# Nanobody substitutions against a bacterial glutaredoxin

Target, bacterial glutaredoxin: MNDELKTKLDSLISQSQVMLFIKGTPEMPQCGFSARAMEMLIDAGIYFESFDILSDEDVRQGLKEYKSWPTYPQLYVKGELMGGVDIMQEMLEEGEFDELKEKLS

Starting nanobody, numbered sequentially along the chain: QVQLVETGGGLVQPGGSLRLSCTASGFTLSSYPITWYRQAPGKQRELVAVIRRKSGKTNYTDSVRGRFTISRDNTKNMVYLQMNSLKPEDTAVYYCNVISNDSWGQGTQVTVSS

Here is the predicted structure of the unmutated complex.
């Protein structure tokens, strides 16, 4: 992985306190898992930004290697990977998104 | 501010086992989901395992699933990472943390060497 790609990935990961890498956009999700991930954040009232990994194949493949997580969606909070849709579902069931919203205010 | 303390690392042969411990003073670990991360030389910090606070459900990165077990003992205010069938690629500094904590401990070095 070249240094330009590493720099781009770091910039994207840190673009927002809550950053979601998904297939598609919030307006037009391209995968049920991506749609579910966004829905959980929206329903919790959490501000987030997103990146459509279908728009950039270098980002799509590079982030899997860079963070050793092979699937999308990927949720980042303050630059740290939290997991994908299964972990987000667990966070929802535990009430952790409400707590996250409070910590980010 | 909260600082978590990692212990239990060491030098071990491939196929060996180690148990890492995560502790804190003045901070109740049972009130938070706890995540183990690791950082190998020249690589980025990556997620290894997580344990939920209420359900106790666990999740793992694929490369350690079936070999590592995260657990907690709330009576001792401890979280553990049991690492079995260790491989050279598991060599890293291991850290535990909670979501939104900006402070990282020193970590504990795990070295798997043939």
């Amino acid at each position: 992985m070249n240094d330009e790609l590493k720099t781009k990935l770091d910039s994207l990961i840190s673009q927002s306190q809550v950053m979601l890498f998904i297939k598609g956009t919030p307006e037009m999700p391209q995968c049920g898992f991506s749609a579910r991930a966004m829905e959980m954040l929206i329903d919790a009232g959490i501000y987030f930004e997103s990146f459509d990994i279908l728009s950039d194949e270098d980002v799509r493949q590079g982030l899997k290697e860079y963070k050793s997580w092979p699937t999308y969606p990927q949720l980042y909070v303050k630059g740290e990977l939290m997991g994908g849709v299964d972990i987000m579902q667990e966070m929802l069931e535990e009430g952790e998104f409400d707590e996250l919203k409070e910590k980010l205010s | 501010q909260v600082q978590l303390v990692e212990t239990g690392g060491g030098l071990v042969q491939p196929g060996g086992s180690l148990r890492l411990s995560c502790t804190a003073s003045g901070f109740t670990l049972s009130s938070y989901p706890i995540t183990w991360y690791r950082q190998a030389p020249g690589k980025q910090r990556e997620l290894v395992a997580v344990i939920r606070r209420k359900s106790g459900k666990t999740n793992y990165t694929d490369s350690v699933r079936g070999r590592f077990t995260i657990s907690r003992d709330n009576t001792k205010n401890m979280v553990y990472l049991q690492m079995n069938s260790l491989k050279p690629e598991d060599t890293a500094v291991y850290y535990c943390n909670v979501i939104s904590n900006d402070s990282w401990g020193q970590g504990t070095q795990v070295t798997v060497s043939s």

All structures and binding effects described here are computed predictions, with no laboratory measurement behind them.

## CDR1 and the far end of CDR2

The first candidate, N59M, is expected to reduce affinity, so the starting sequence remains the baseline. Asn59 in CDR2 rests against target Ile87, and with methionine there the model cannot place the nanobody reliably. A longer, nonpolar side chain may fit poorly, despite its hydrophobic neighbor.

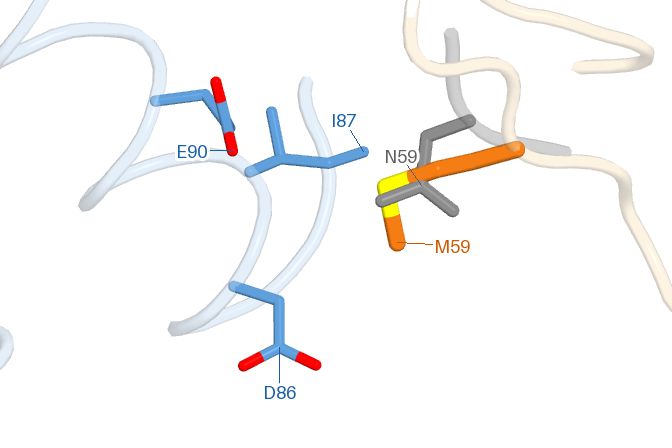
N59M near target Asp86, Ile87 and Glu90, with the old side chain gray, the new one orange and target residues blue. In every panel, a dashed line is a polar contact in that particular model; only those that persist from model to model count as bonds in the text.

Y32S is favored by the calculation and becomes the baseline. Tyr32 in CDR1 only grazes target Lys103, whereas serine hydrogen-bonds to target Glu99. CDR3 also gains hydrogen bonds, from the Ile99 backbone to target Lys103 and from Ser100 to target Lys78. Removing the ring plausibly lets both loops settle against the target.

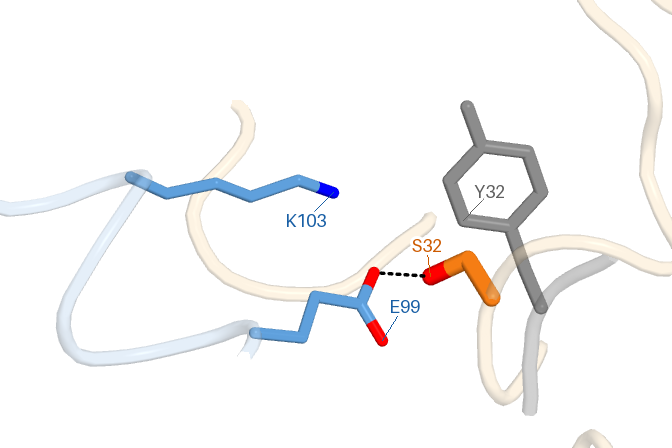
Y32S with target Glu99 and Lys103.

S31G leaves predicted affinity essentially unchanged and is not kept. Serine and glycine alike only brush target Glu99, suggesting that this CDR1 side chain contributes little. A salt bridge appears between binder Lys57 and target Glu93, without a net benefit.

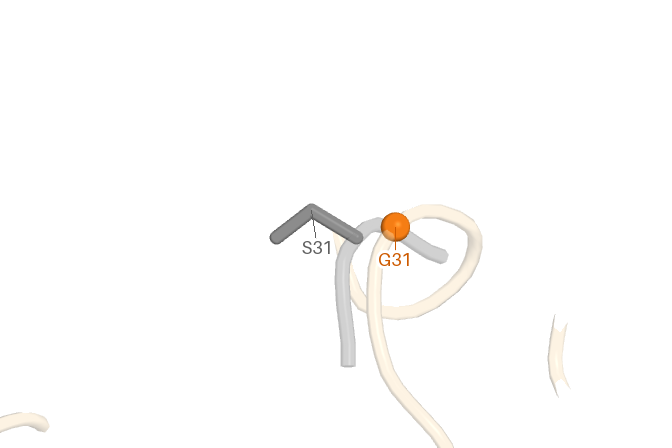
S31G, with no target residue near enough to be drawn.

P33G is expected to enhance affinity greatly and joins Y32S in the baseline. Pro33 in CDR1 leans on target Glu96, while glycine makes a backbone hydrogen bond to target Glu99. Proline has no amide hydrogen to donate and restricts the backbone, so glycine may free the loop to meet the carboxylate. Binder Leu47 and Val50 also pick up contacts with target Trp69 and Ile87, respectively.

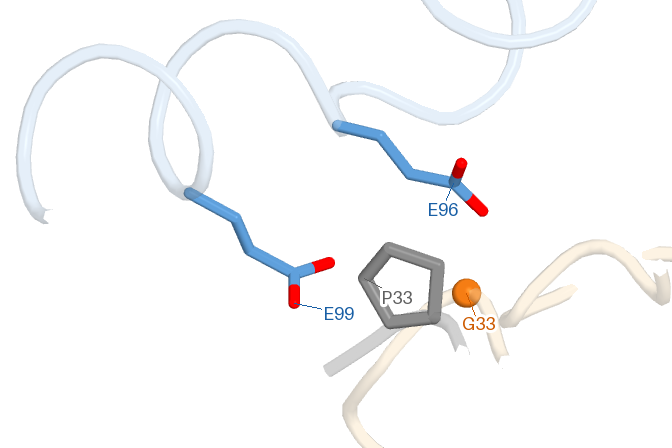
P33G with target Glu96 and Glu99.

## CDR2 and CDR3

The calculation strongly disfavors K54H. Lys54 in CDR2 lies against target Glu94 and hydrogen-bonds to it through the backbone. With histidine, no dependable binding arrangement emerges. A mostly neutral ring may be a poor replacement for a flexible, positive chain beside this glutamate.

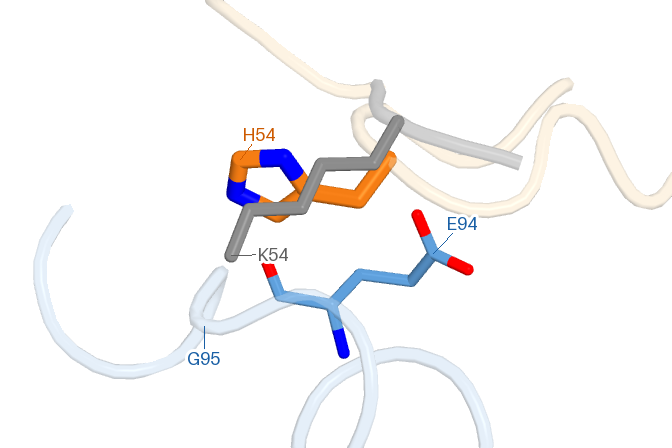
K54H laid onto the earlier design's pose, with target Glu94 and Gly95.

I99S/S100T/N101E, all in CDR3, is expected to reduce affinity sharply. In the baseline, binder Ile99 nestles among target Met82, Met91, Glu96, Glu99 and Leu100. Binder Ser100 touches target Glu99, and the Asn101 backbone hydrogen-bonds to target Lys103. The variant's placement is uncertain. Losing isoleucine's hydrophobic bulk is a likely cause, but the substitutions cannot be judged separately.

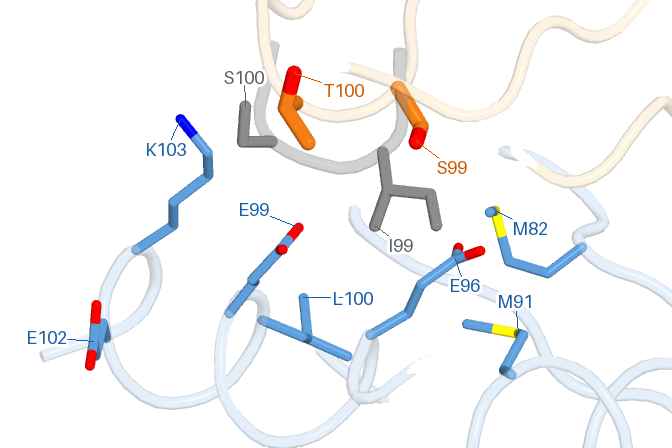
I99S and S100T with target Met82, Met91, Glu96, Glu99, Leu100 and Lys103.

V50I is heavily disfavored by the calculation. Val50 in CDR2 contacts target Ile87, and adding just one carbon leaves the model unable to settle on a complex. The space may be too tight for isoleucine, though the contacts alone do not explain so large an effect.

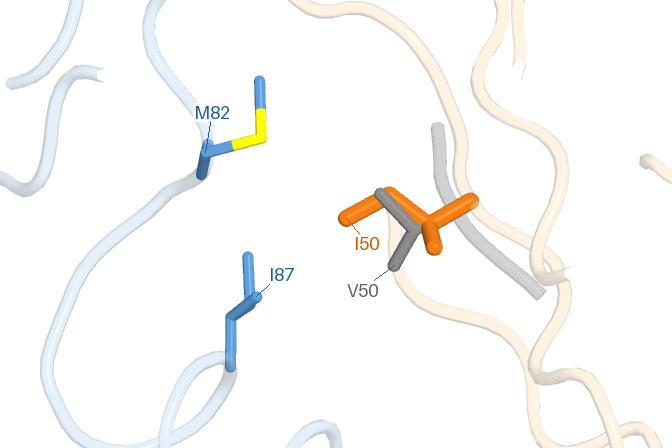
V50I with target Met82 and Ile87.

For D102T, predicted affinity is about the same, and the baseline keeps aspartate. Asp102 in CDR3 forms salt bridges with target Lys78 and Lys103. Threonine gives these up but still rests against Lys78. The charge pairs therefore seem dispensable, perhaps because water competes well for such surface groups.

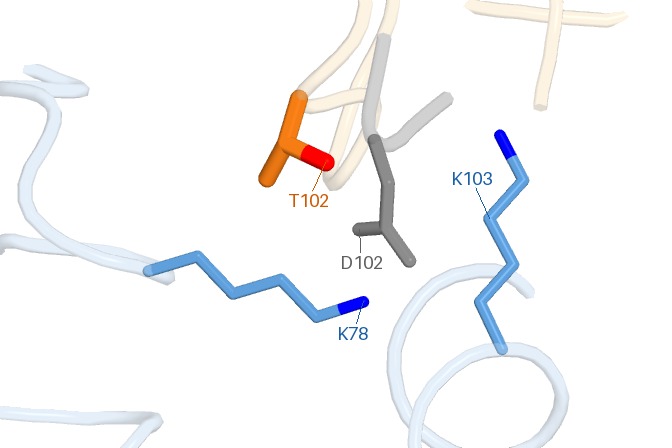
D102T with target Lys78 and Lys103.

A large drop in affinity is expected from R52D. Arg52 in CDR2 stretches along target Glu90, Glu94 and Glu96, forming a salt bridge with Glu96. Aspartate is too short to span the same surface and brings negative charge to an acidic patch, which probably explains why no reliable complex is found.

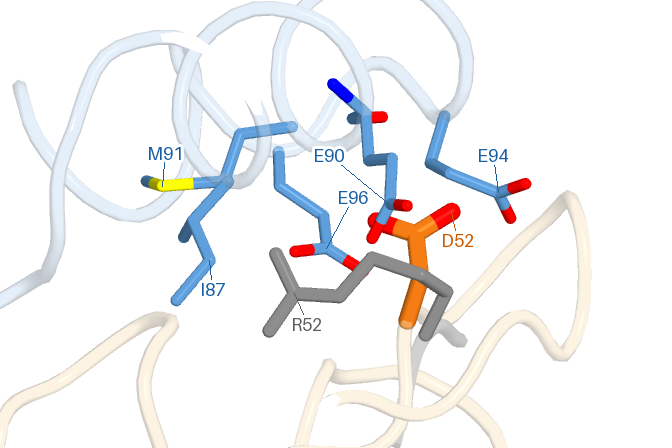
R52D laid onto the earlier design's pose, with target Glu90, Glu94 and Glu96.

## The loops facing the target's acidic stretch

The calculation strongly disfavors S32Y/G33V/R53N and cannot dock it convincingly. The substitutions restore the CDR1 tyrosine and add bulk at position 33, where baseline Ser32 and Gly33 both hydrogen-bond to target Glu99. They also remove CDR2's Arg53, which forms salt bridges with target Asp98 and Glu99 and hydrogen-bonds to the backbone of target Glu94 and Gly95. Crowding and lost charge could both contribute.

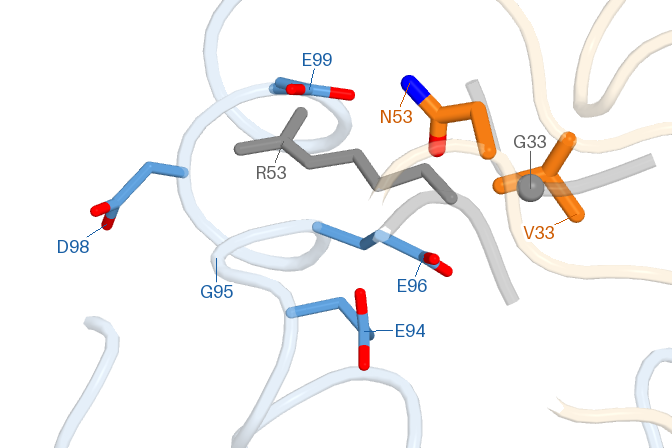
R53N and G33V with target Glu94, Gly95, Glu96, Asp98 and Glu99.

S31G/R52E/I99F is expected to reduce affinity markedly, and its position on the target is unresolved. S31G made little difference alone, so suspicion falls on the others. Glutamate at binder position 52 reverses the charge facing target Glu96, as aspartate did. Phenylalanine may overfill the site that binder Ile99 occupies beside target Met82, Met91 and Leu100.

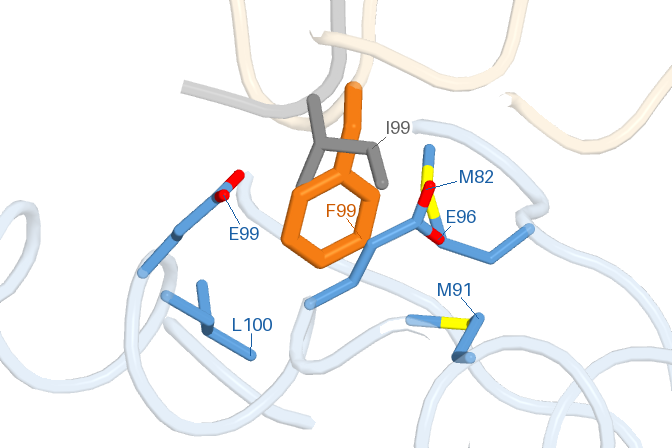
I99F with target Met82, Met91, Glu96, Glu99 and Leu100.

S55N is strongly disfavored by the calculation. Ser55 in CDR2 hydrogen-bonds to target Glu94 through both its backbone and its hydroxyl, and the asparagine variant has no trustworthy placement. Asparagine can donate hydrogen bonds too, but its longer reach may spoil this close fit.

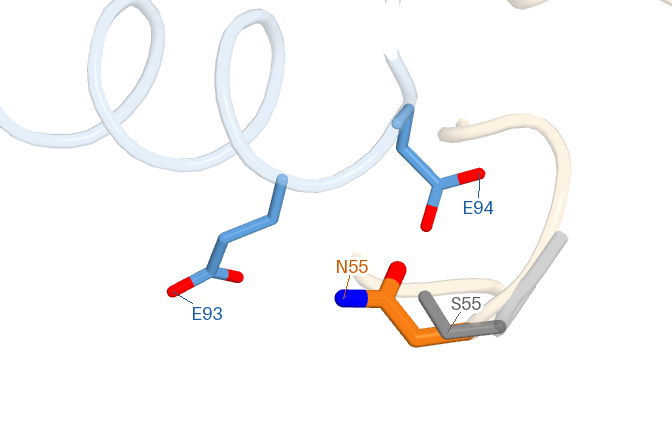
S55N with target Glu93 and Glu94.

## CDR3 by the target's lysines, and the neighboring loops

S100N is expected to reduce affinity, leaving the baseline as it is. Ser100 in CDR3 touches target Glu99, whereas asparagine lies against target Leu100 and Lys103. Binder Ile99 loses its own contact with target Glu99, so the larger side chain may nudge the loop out of place.

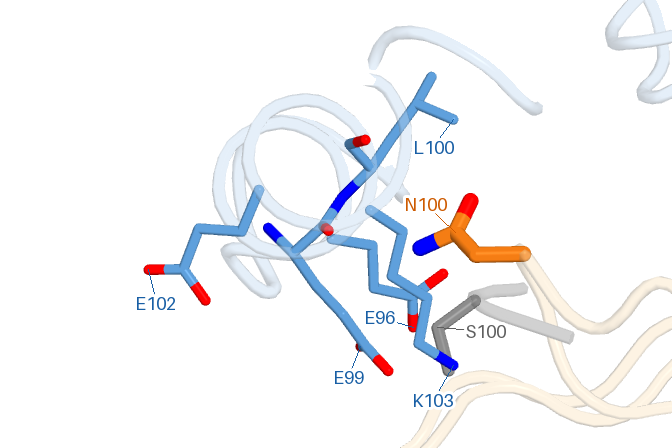
S100N with target Glu99, Leu100 and Lys103.

The calculation favors N59D/S100A/D102E, which becomes the baseline alongside Y32S/P33G. In CDR3, Ala100 sits against target Lys78 and Lys103, where serine touched target Glu99. Binder Glu102 keeps aspartate's contact with Lys78 but not its salt bridges. In CDR2, Asp59 gives up asparagine's contact with target Ile87 and approaches the like-charged target Glu90.

Binder Leu47 and Val50 also part from target Trp69 and Ile87, and Arg53 loses its hydrogen bond to the target Glu94 backbone. These contacts do not readily explain the gain, and no single substitution can be credited with it.

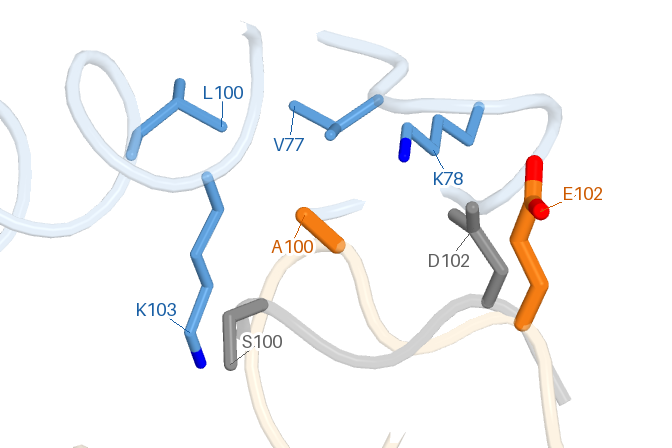
S100A and D102E with target Val77, Lys78, Leu100 and Lys103, the old binder laid onto the new pose.

With A100G, affinity is expected to fall, so alanine stays. Glycine makes a backbone hydrogen bond to target Lys78 but loses alanine's packing against Lys78 and Lys103. The methyl group may be worth more than that bond, either by filling space between the lysines or by steadying CDR3.

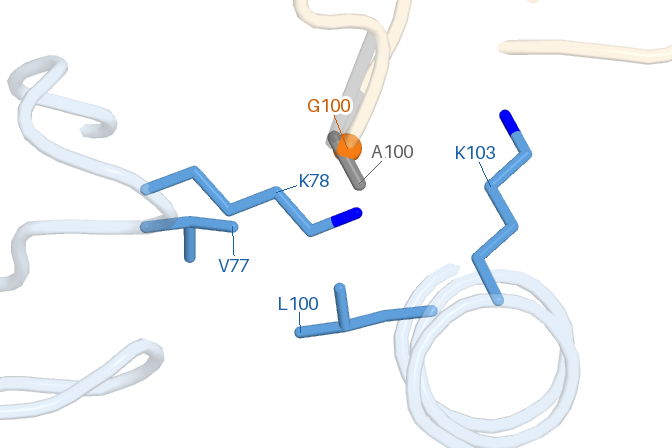
A100G with target Val77, Lys78, Leu100 and Lys103.

S31Y/S32R/K54R is heavily disfavored by the calculation and is dropped. In CDR1, Tyr31 finds no consistent partner, while Arg32 trades serine's hydrogen bond to target Glu99 for a salt bridge but comes near the positive target Lys103. In CDR2, Arg54 keeps lysine's contacts with target Glu94 and adds a hydrogen bond to its backbone.

Elsewhere, binder Tyr37 loses its hydrogen bond to the target Leu81 backbone, and Arg52 no longer packs against target Glu96. Bulk in CDR1 may shift the whole interface, although its role is not isolated.

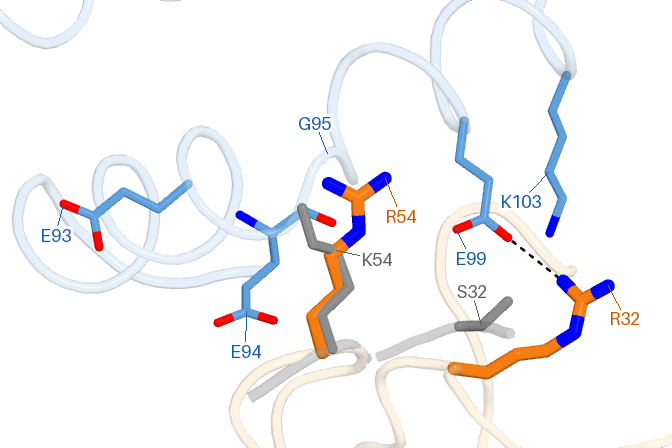
K54R and S32R with target Glu94, Gly95, Glu99 and Lys103.

## The resulting interface

The best design overall is Y32S/P33G/N59D/S100A/D102E. The calculation favors it strongly over the start and models its interface with confidence.

Its sequence: QVQLVETGGGLVQPGGSLRLSCTASGFTLSSSGITWYRQAPGKQRELVAVIRRKSGKTDYTDSVRGRFTISRDNTKNMVYLQMNSLKPEDTAVYYCNVIANESWGQGTQVTVSS

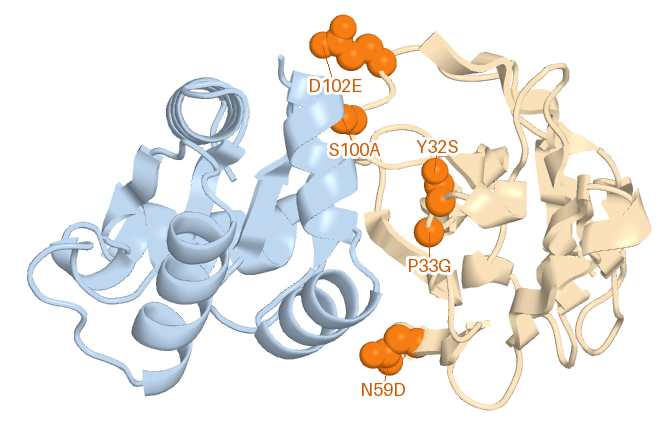
The whole final complex, with the target pale blue, the binder pale orange and side chains that differ from the start as orange spheres.

The predictions favor a binder that meets the target's acidic helical surface, from Glu90 to Glu99, with long positive side chains and small hydrogen-bond donors. In CDR2, that means Arg52, Arg53 and Lys54, with Ser55 against target Glu94. In CDR1, they favor serine at 32 to reach target Glu99 and glycine at 33.

In CDR3, they favor isoleucine at 99 against target Met82 and Leu100, and a small residue at 100, with alanine preferred to glycine. Binder positions 31 and 102 appear more forgiving. The framework, which none of these candidates alters, supplies further contacts, including Arg45 with target Glu80, Glu46 with target Ser68, and Leu47 with target Leu81 and Met82.

The predictions argue against negative charge at binder position 52, histidine at 54, methionine at 59, and extra bulk at 32, 33, 50, 55 or 100. An added salt bridge or hydrogen bond does not by itself raise predicted affinity, and side chain size seems to matter as much as charge.